Researcher: The target is a family 25 glycosyl transferase from Betaproteobacteria: MPDYRFPRIVVVSLADAHERRAHMRAQFSRFPALQYEFFDAIRVSNRSSYPADYDDRRRRLLFGDDLRPGEVGCFLSHRTLWQRCAESNDDAWCILEDDIVLLDGFEARIRLLMAHREQWDVVRLMELIPRRGSWTHTRIDEDHVLRAYDRQPSGMQGYLIKPASARRVVEHSNRIVWPVDETLDLYWKHKQRLYTLQPGAIALEPRFDSTIGVRSAKRRPKWRKVQRQLINGIHGAQRRWYNLRQHGVNRDAAAN

The starting design is a 94-residue minibinder: SDEFDELDEEVDKLLDSLEDGDEDEAYFHLGGTIDALRKDSDDFDKEDIDEVLEEGEKIKDLFRSGKVSPAELVKATVRFVDDIYDLVRKALKN

The two are predicted to dock like this:
């Protein structure tokens, strides 16, 4: 008998996203033993409804723009779930967005991750952006590894998180400046072991439009402001230094 | 396990201070970083550590001078940390 409980599964979805919710119900019908629930995603309509902890001065100083309302809503939704997870008695939460496919073997892969739960703090269940620089943290069975990425794959499509890890991430998300996936990607700040399961347990459903803010590619035309160049340089140094101390001098050259 | 712990702490605080725009705190931890490097000097190739320490002292002079922009201080300090990264990486390969 496993010495853990199966994670609480929560699907982030707008209350009126009927097609997306129907899609997710169909996905879970293939795994009838799994319990899951919807979380009514927080809708943010415009800039005037942004929360008090949106840091508009820092956002404008660093980037010269505001986050889009959908990015703020997504941030609030995931942070609310992190707060609830941190207060829970569960062994982990599995947080999913509503635009994904549960791959064959999804349940078994979650059980595999829980059997190795001492090895991670947060685990992404797919790779949104292909990345190259990585380390194999551990092999968890013949076919699956936990991969530590230098530059994170990003995205909030699906991940496992433990209550203690959620508390740490919440402590480092007190101000809203970056989109939520980029906030999580600042792993040298919250110091949580953020890994990716490879091969993944979920994939994007191509029928739906992109999730607002969680896919944020940062390959926008370069702003002429010096501040963005400076922050990118500082983050690069922080990341390289943290990874040297965590992973030593060796890196896997492997990419997806 | 304890190797480079003080250096790690000071580098972390130095970079955090730069990100926060706290020039006084950055200067304080720059000094701490240099001091930690000197304490660990036997772990490094002498020519390499001497060059990195000289770079650190030059950056202290830039901070004290008040004649360089915050952007120049950040760029110089990030380069210094990257040179420390290379120094430590070489030492860990042994």

How does it sit?

Modeller: Binder helices 1 and 4 lie along a target helix, covering its hydrophobic L230, I234, W241 and L244. Acidic residues on helix 1 meet target R58, K189, K191 and R245. All structures and binding outcomes here are computed, with nothing measured.

Researcher: Take D5L, D12E, L15F and R89M. D5 and D12 pair with target R245 and K191, L15 touches target A237 and Q238, and R89 touches target L244 and V249. Does this variant outperform the start?

Modeller: No, it is predicted to underperform. E12 and M89 keep their partners, F15 adds target I234, and D16 gains a salt bridge to target K189. But L5 lets go of R245, as does the binder's E3 backbone, and hydrogen bonds to Q238 disappear. Those polar losses may outweigh the gains.

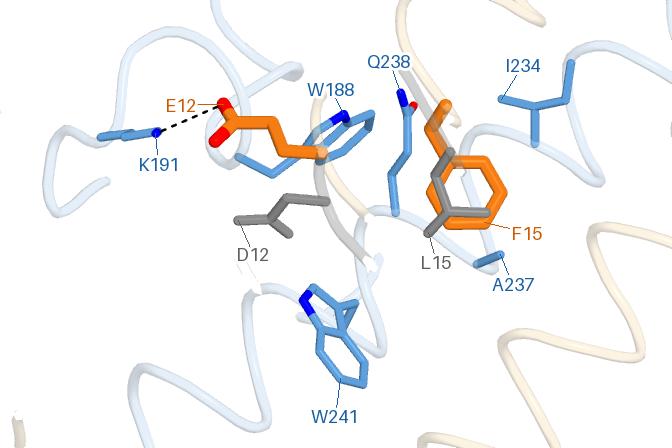
L15F and D12E near target K191, I234 and Q238, with old side chains gray, new ones orange and target residues blue. These views use one predicted model apiece and draw its polar contacts as dashes; the discussion ignores those that don't recur across predictions.

Researcher: In the binder, L7 touches target W241, D16 hydrogen-bonds to Q238, V88 touches W241 and L244, and L92 touches L244 and V249. Do L7I, D16E, V88Y and L92K raise, lower or preserve binding?

Modeller: They lower predicted binding sharply, leaving no reliable pose. A bulky tyrosine and a charged lysine may both suit the hydrophobic patch around target L244 poorly.

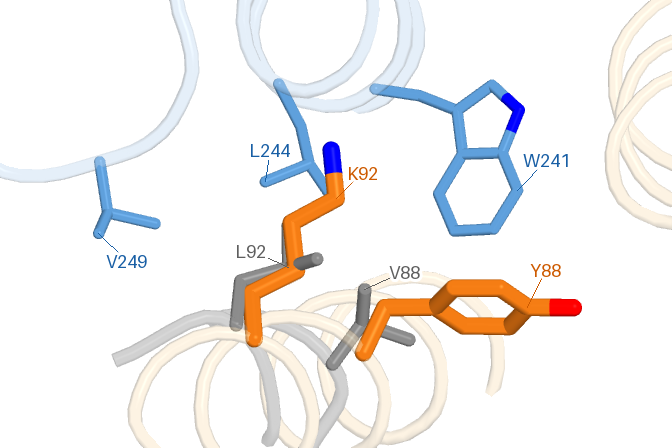
V88Y and L92K beside target W241, L244 and V249.

Researcher: How does D5N, D8F and Y85L stack up? D5 and D8 pair with target R245, D8 also hydrogen-bonds to W241, and Y85 lies against target R240 and L244.

Modeller: Ahead in predicted binding, so it becomes the current lead. N5 hydrogen-bonds to R245, though E3's backbone bond goes. F8 covers W241, L244 and R245, and L85 adds W241 to its contacts. Fuller hydrophobic burial of that tryptophan probably helps, but no mutation can take sole credit.

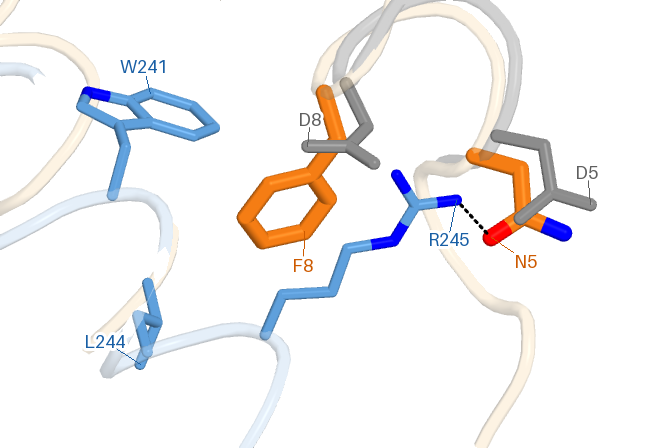
D8F and D5N beside target W241, L244 and R245.

Researcher: V11 rests on target W241, L15 on A237 and Q238, and A71 on L230. Is a variant with V11Y, L15W and A71F worth pursuing?

Modeller: No, it is expected to bind far worse, and the model cannot place it with confidence. Each mutation adds a large ring where a smaller side chain already reaches the target, so crowding is plausible.

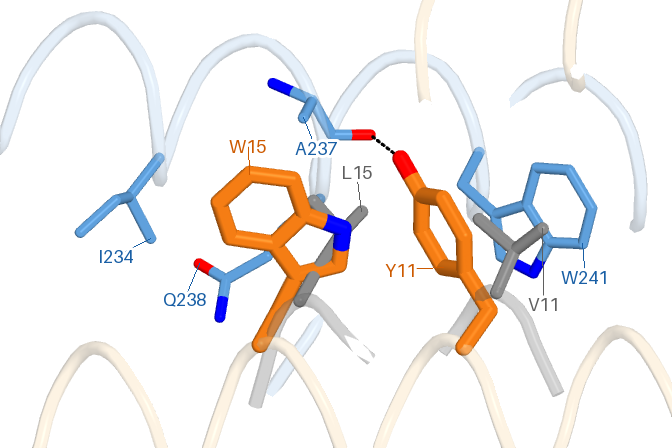
L15W and V11Y near target A237, Q238 and W241.

Researcher: Does binding get worse or better with L18A, E19D and L85V? L18 grazes target I234, and L85 touches R240, W241 and L244. E19 pairs with target R58 and K189, touches I231 and hydrogen-bonds to H235 and Q238.

Modeller: Much worse, by prediction. D19 keeps the salt bridges and touches I234, but loses I231 and the hydrogen bonds. A18 still grazes I234, and V85 loses R240. Despite small gains at binder F8 and V78, the shorter side chains seem to lack the necessary reach.

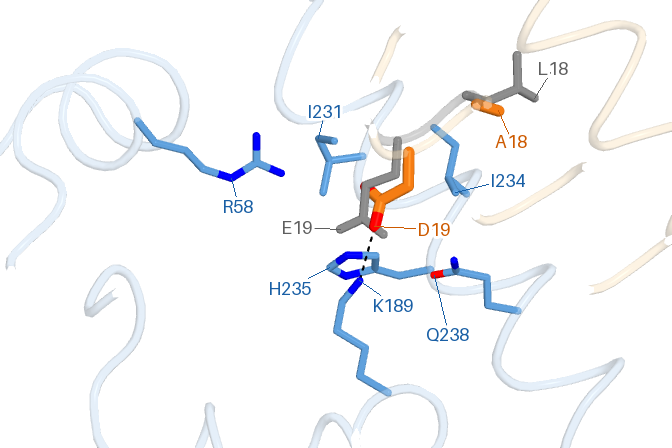
E19D and L18A near target R58, K189, I234, H235 and Q238.

Researcher: L15 contacts target A237 and Q238, D16 bonds to Q238, and both R89 and L92 contact L244, with R89 also reaching V249. Do L15R, D16L, R89A and L92F strengthen or weaken binding?

Modeller: They are predicted to weaken it greatly, with no dependable pose. L16 cannot form the side-chain hydrogen bond, and R15 brings positive charge toward an already basic surface. Either could contribute.

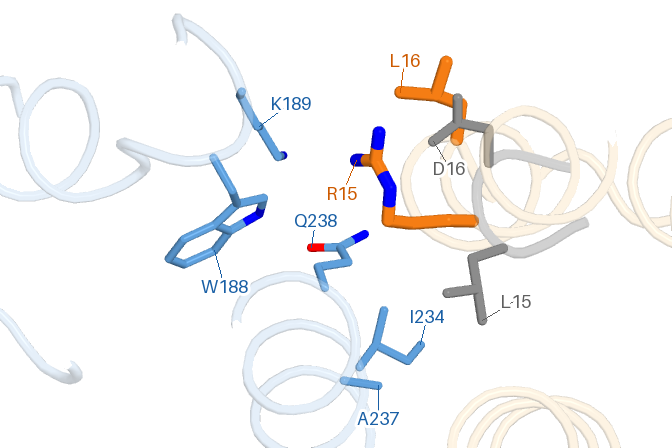
L15R and D16L near target K189, A237 and Q238.

Researcher: Binder E9 only brushes target R245. Does E9D outperform the current lead?

Modeller: Yes, in the predictions, and it is carried forward. D9 forms a salt bridge with R245. The charge is unchanged, so the shorter side chain probably positions its carboxylate better.

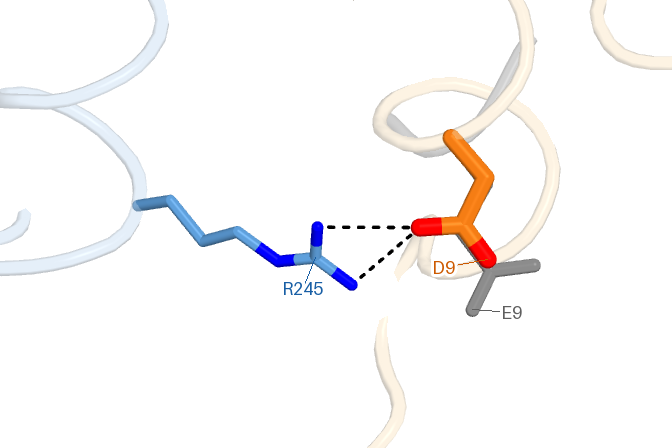
E9D beside target R245.

Researcher: I59, in helix 3, has no lasting target contact. K75 touches target L230, V81 meets W241 through packing and a backbone hydrogen bond, and D82 pairs with R240. What do I59V, K75R, V81A and D82M do to binding?

Modeller: They raise predicted binding, giving a new current lead. M82 trades the salt bridge for packing against target A237 and R240. A81 keeps only the backbone bond, R75 stays on L230, V59 remains out of contact, and R89 slips off target V249. Methionine may suit the nonpolar surface of A237 and the arginine's stem, though its effect is not isolated.

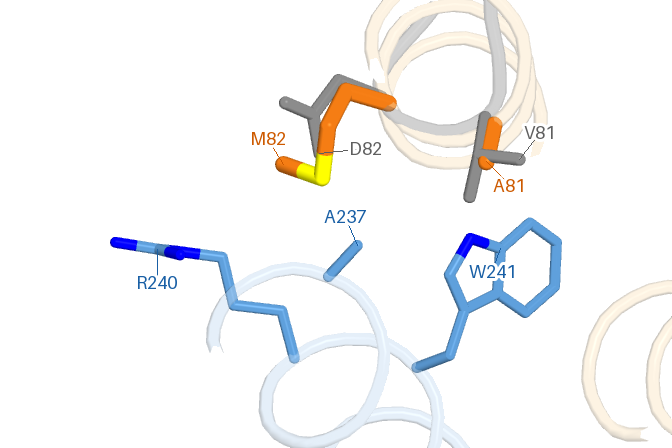
D82M and V81A beside target A237, R240 and W241.

Researcher: How does D9A, L18S, E19D and R75F compare? D9 pairs with target R245, L18 touches I234, R75 touches L230, and E19 holds its network around R58, K189, H235 and Q238.

Modeller: Far behind in predicted binding, without a trustworthy pose. Alanine cannot make the R245 salt bridge, serine offers I234 little hydrophobic cover, and position 19 is again shortened. The losses may compound.

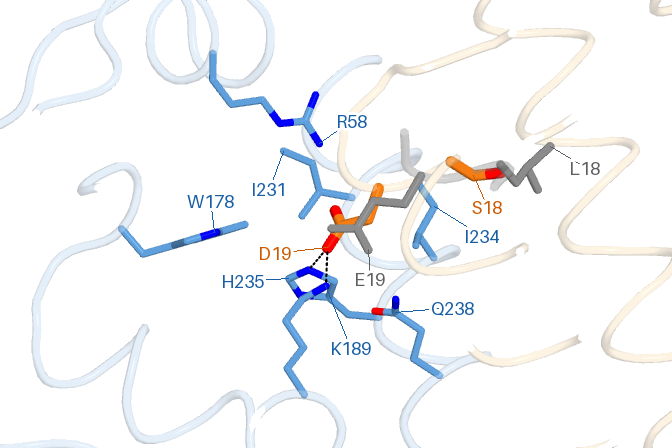
E19D and L18S near target R58, K189, I234 and H235.

Researcher: L7 and V11 touch target W241, D16 bonds to Q238, and R89 touches L244. Are L7F, V11L, D16M and R89E worth pursuing?

Modeller: No, modelled binding is much poorer and no clear pose emerges. Larger side chains may crowd W241, and methionine gives up aspartate's hydrogen bond, but the cause is uncertain.

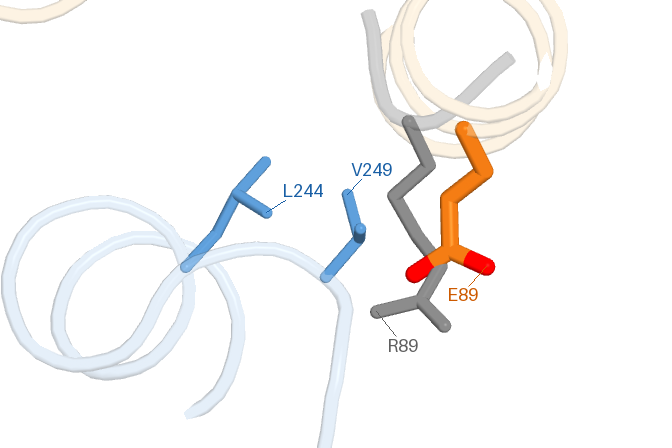
R89E near target L244 and V249, with the variant laid onto the earlier design's pose.

Researcher: D16 bonds to target Q238, E19 bridges R58 and K189, V74 touches L230 and I234, and M82 touches A237 and R240. Is binding worse or better with D16T, E19H, V74I and M82V?

Modeller: Far worse, the model suggests. H19 keeps target I234 and H235 but loses the salt bridges, I231 and Q238. T16 scarcely reaches Q238, V82 loses A237, and I74 keeps its partners. Removing acids from this basic region is a likely cost.

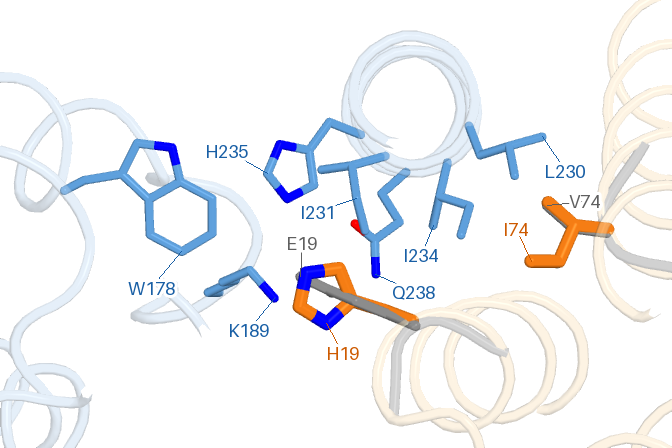
E19H and V74I near target K189, L230, I234 and H235.

Researcher: Binder D12 forms a salt bridge with target K191. Does D12E alone strengthen or weaken binding?

Modeller: Neither; predicted binding stays about the same, and the current lead keeps D12. E12 makes the same bridge, perhaps because a flexible lysine accommodates either length. That suggests the other mutations caused the drop when D12E appeared earlier.

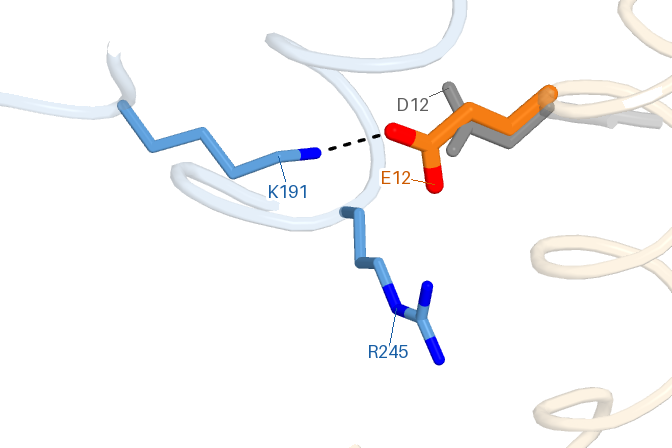
D12E near target K191 and R245.

Researcher: D9 pairs with target R245 and E19 with R58 and K189. V74 covers target L230 and I234, and M82 covers A237 and R240. Does D9N, E19M, V74H and M82W outperform the current lead?

Modeller: No, it falls far short in the predictions, with no settled pose. Positions 9 and 19 lose their charge, while a polar histidine faces hydrophobic residues. Both changes could hurt, as could the tryptophan's bulk.

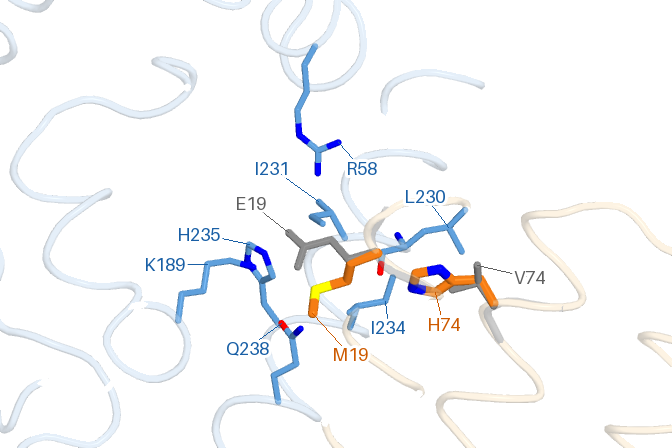
E19M and V74H near target R58, K189, L230 and I234, with the variant laid onto the earlier design's pose.

Researcher: Alongside those D9 and E19 salt bridges, binder I84 touches target W241 and V88 touches L244. Do D9G, E19A, I84T and V88G raise, lower or preserve binding?

Modeller: They lower it steeply in the model, which finds no convincing placement. Charge pairing and hydrophobic cover are stripped together, and glycines may also destabilize the binder's helices.

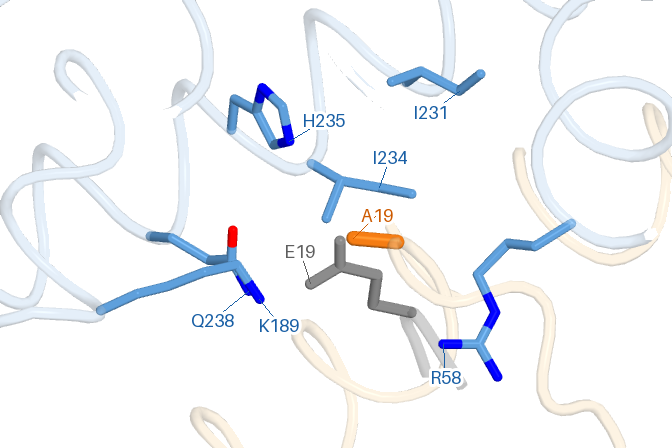
E19A near target R58, K189, H235 and Q238.

Researcher: Binder V78 sits against target G233 and I234. How does V78F stack up?

Modeller: Behind in predicted binding. F78 retains G233 but loses I234, and binder E19 loses I234 too. Glycine lets a neighbouring helix come close, and the ring is probably too large for that gap.

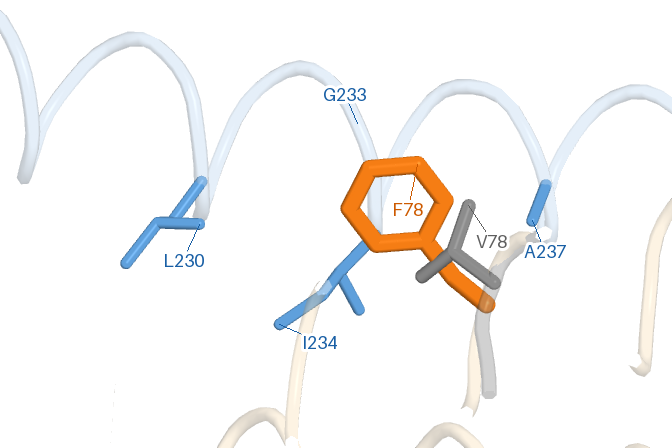
V78F beside target G233 and I234.

Researcher: And V78I, replacing the same valine on target G233 and I234? Is that worth pursuing?

Modeller: Not for binding, which is predicted to be about unchanged, so V78 stays. I78 keeps both contacts. The site seems to tolerate an extra carbon on a branched side chain, though not a ring.

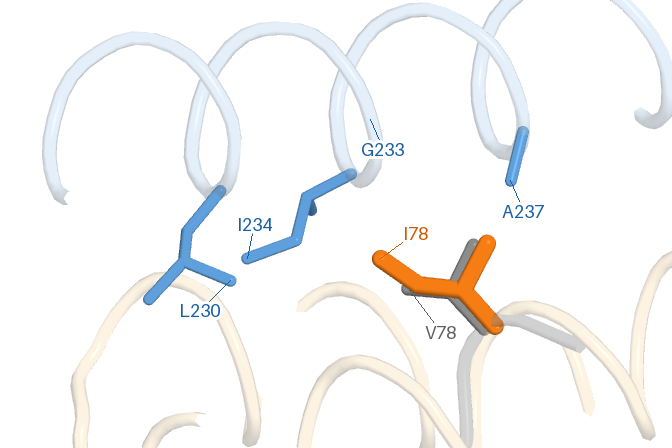
V78I beside target G233 and I234.

Researcher: Which design is best overall?

Modeller: The one carrying D5N, D8F, E9D, I59V, K75R, V81A, D82M and Y85L. It has a confidently modelled interface and is predicted to bind far better than the start: SDEFNELFDEVDKLLDSLEDGDEDEAYFHLGGTIDALRKDSDDFDKEDIDEVLEEGEKVKDLFRSGKVSPAELVRATVRFAMDILDLVRKALKN

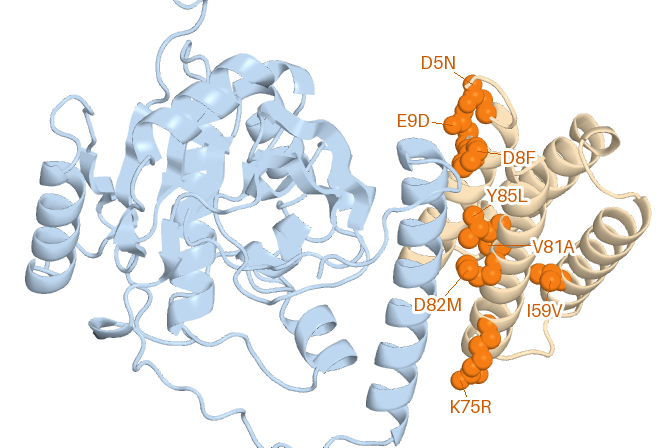
The final complex, target pale blue and binder pale orange, with side chains that differ from the start as orange spheres.

Researcher: What does this target want from a binder?

Modeller: The predictions favor close-fitting hydrophobic cover along its helix. Binder L7, F8, V11, I84 and L85 surround target W241, V88 and L92 cover L244, L15 and M82 meet A237, and L18 and V74 meet I234. Position 78 suits valine or isoleucine.

They also favor well-placed acids beside that strip: aspartate at 9 for target R245, either acid at 12 for K191, D16 for Q238, and E19 for R58, K189, H235 and Q238. Not every salt bridge is needed, since those at 5, 8 and 82 disappear in improved variants.

They disfavor a phenylalanine at 78 and, less certainly, replacing E19, removing the acids at 9 and 16, or putting bulky or polar residues at 11, 15, 74 and 88. Those warnings are softer because the mutations only appear in combination.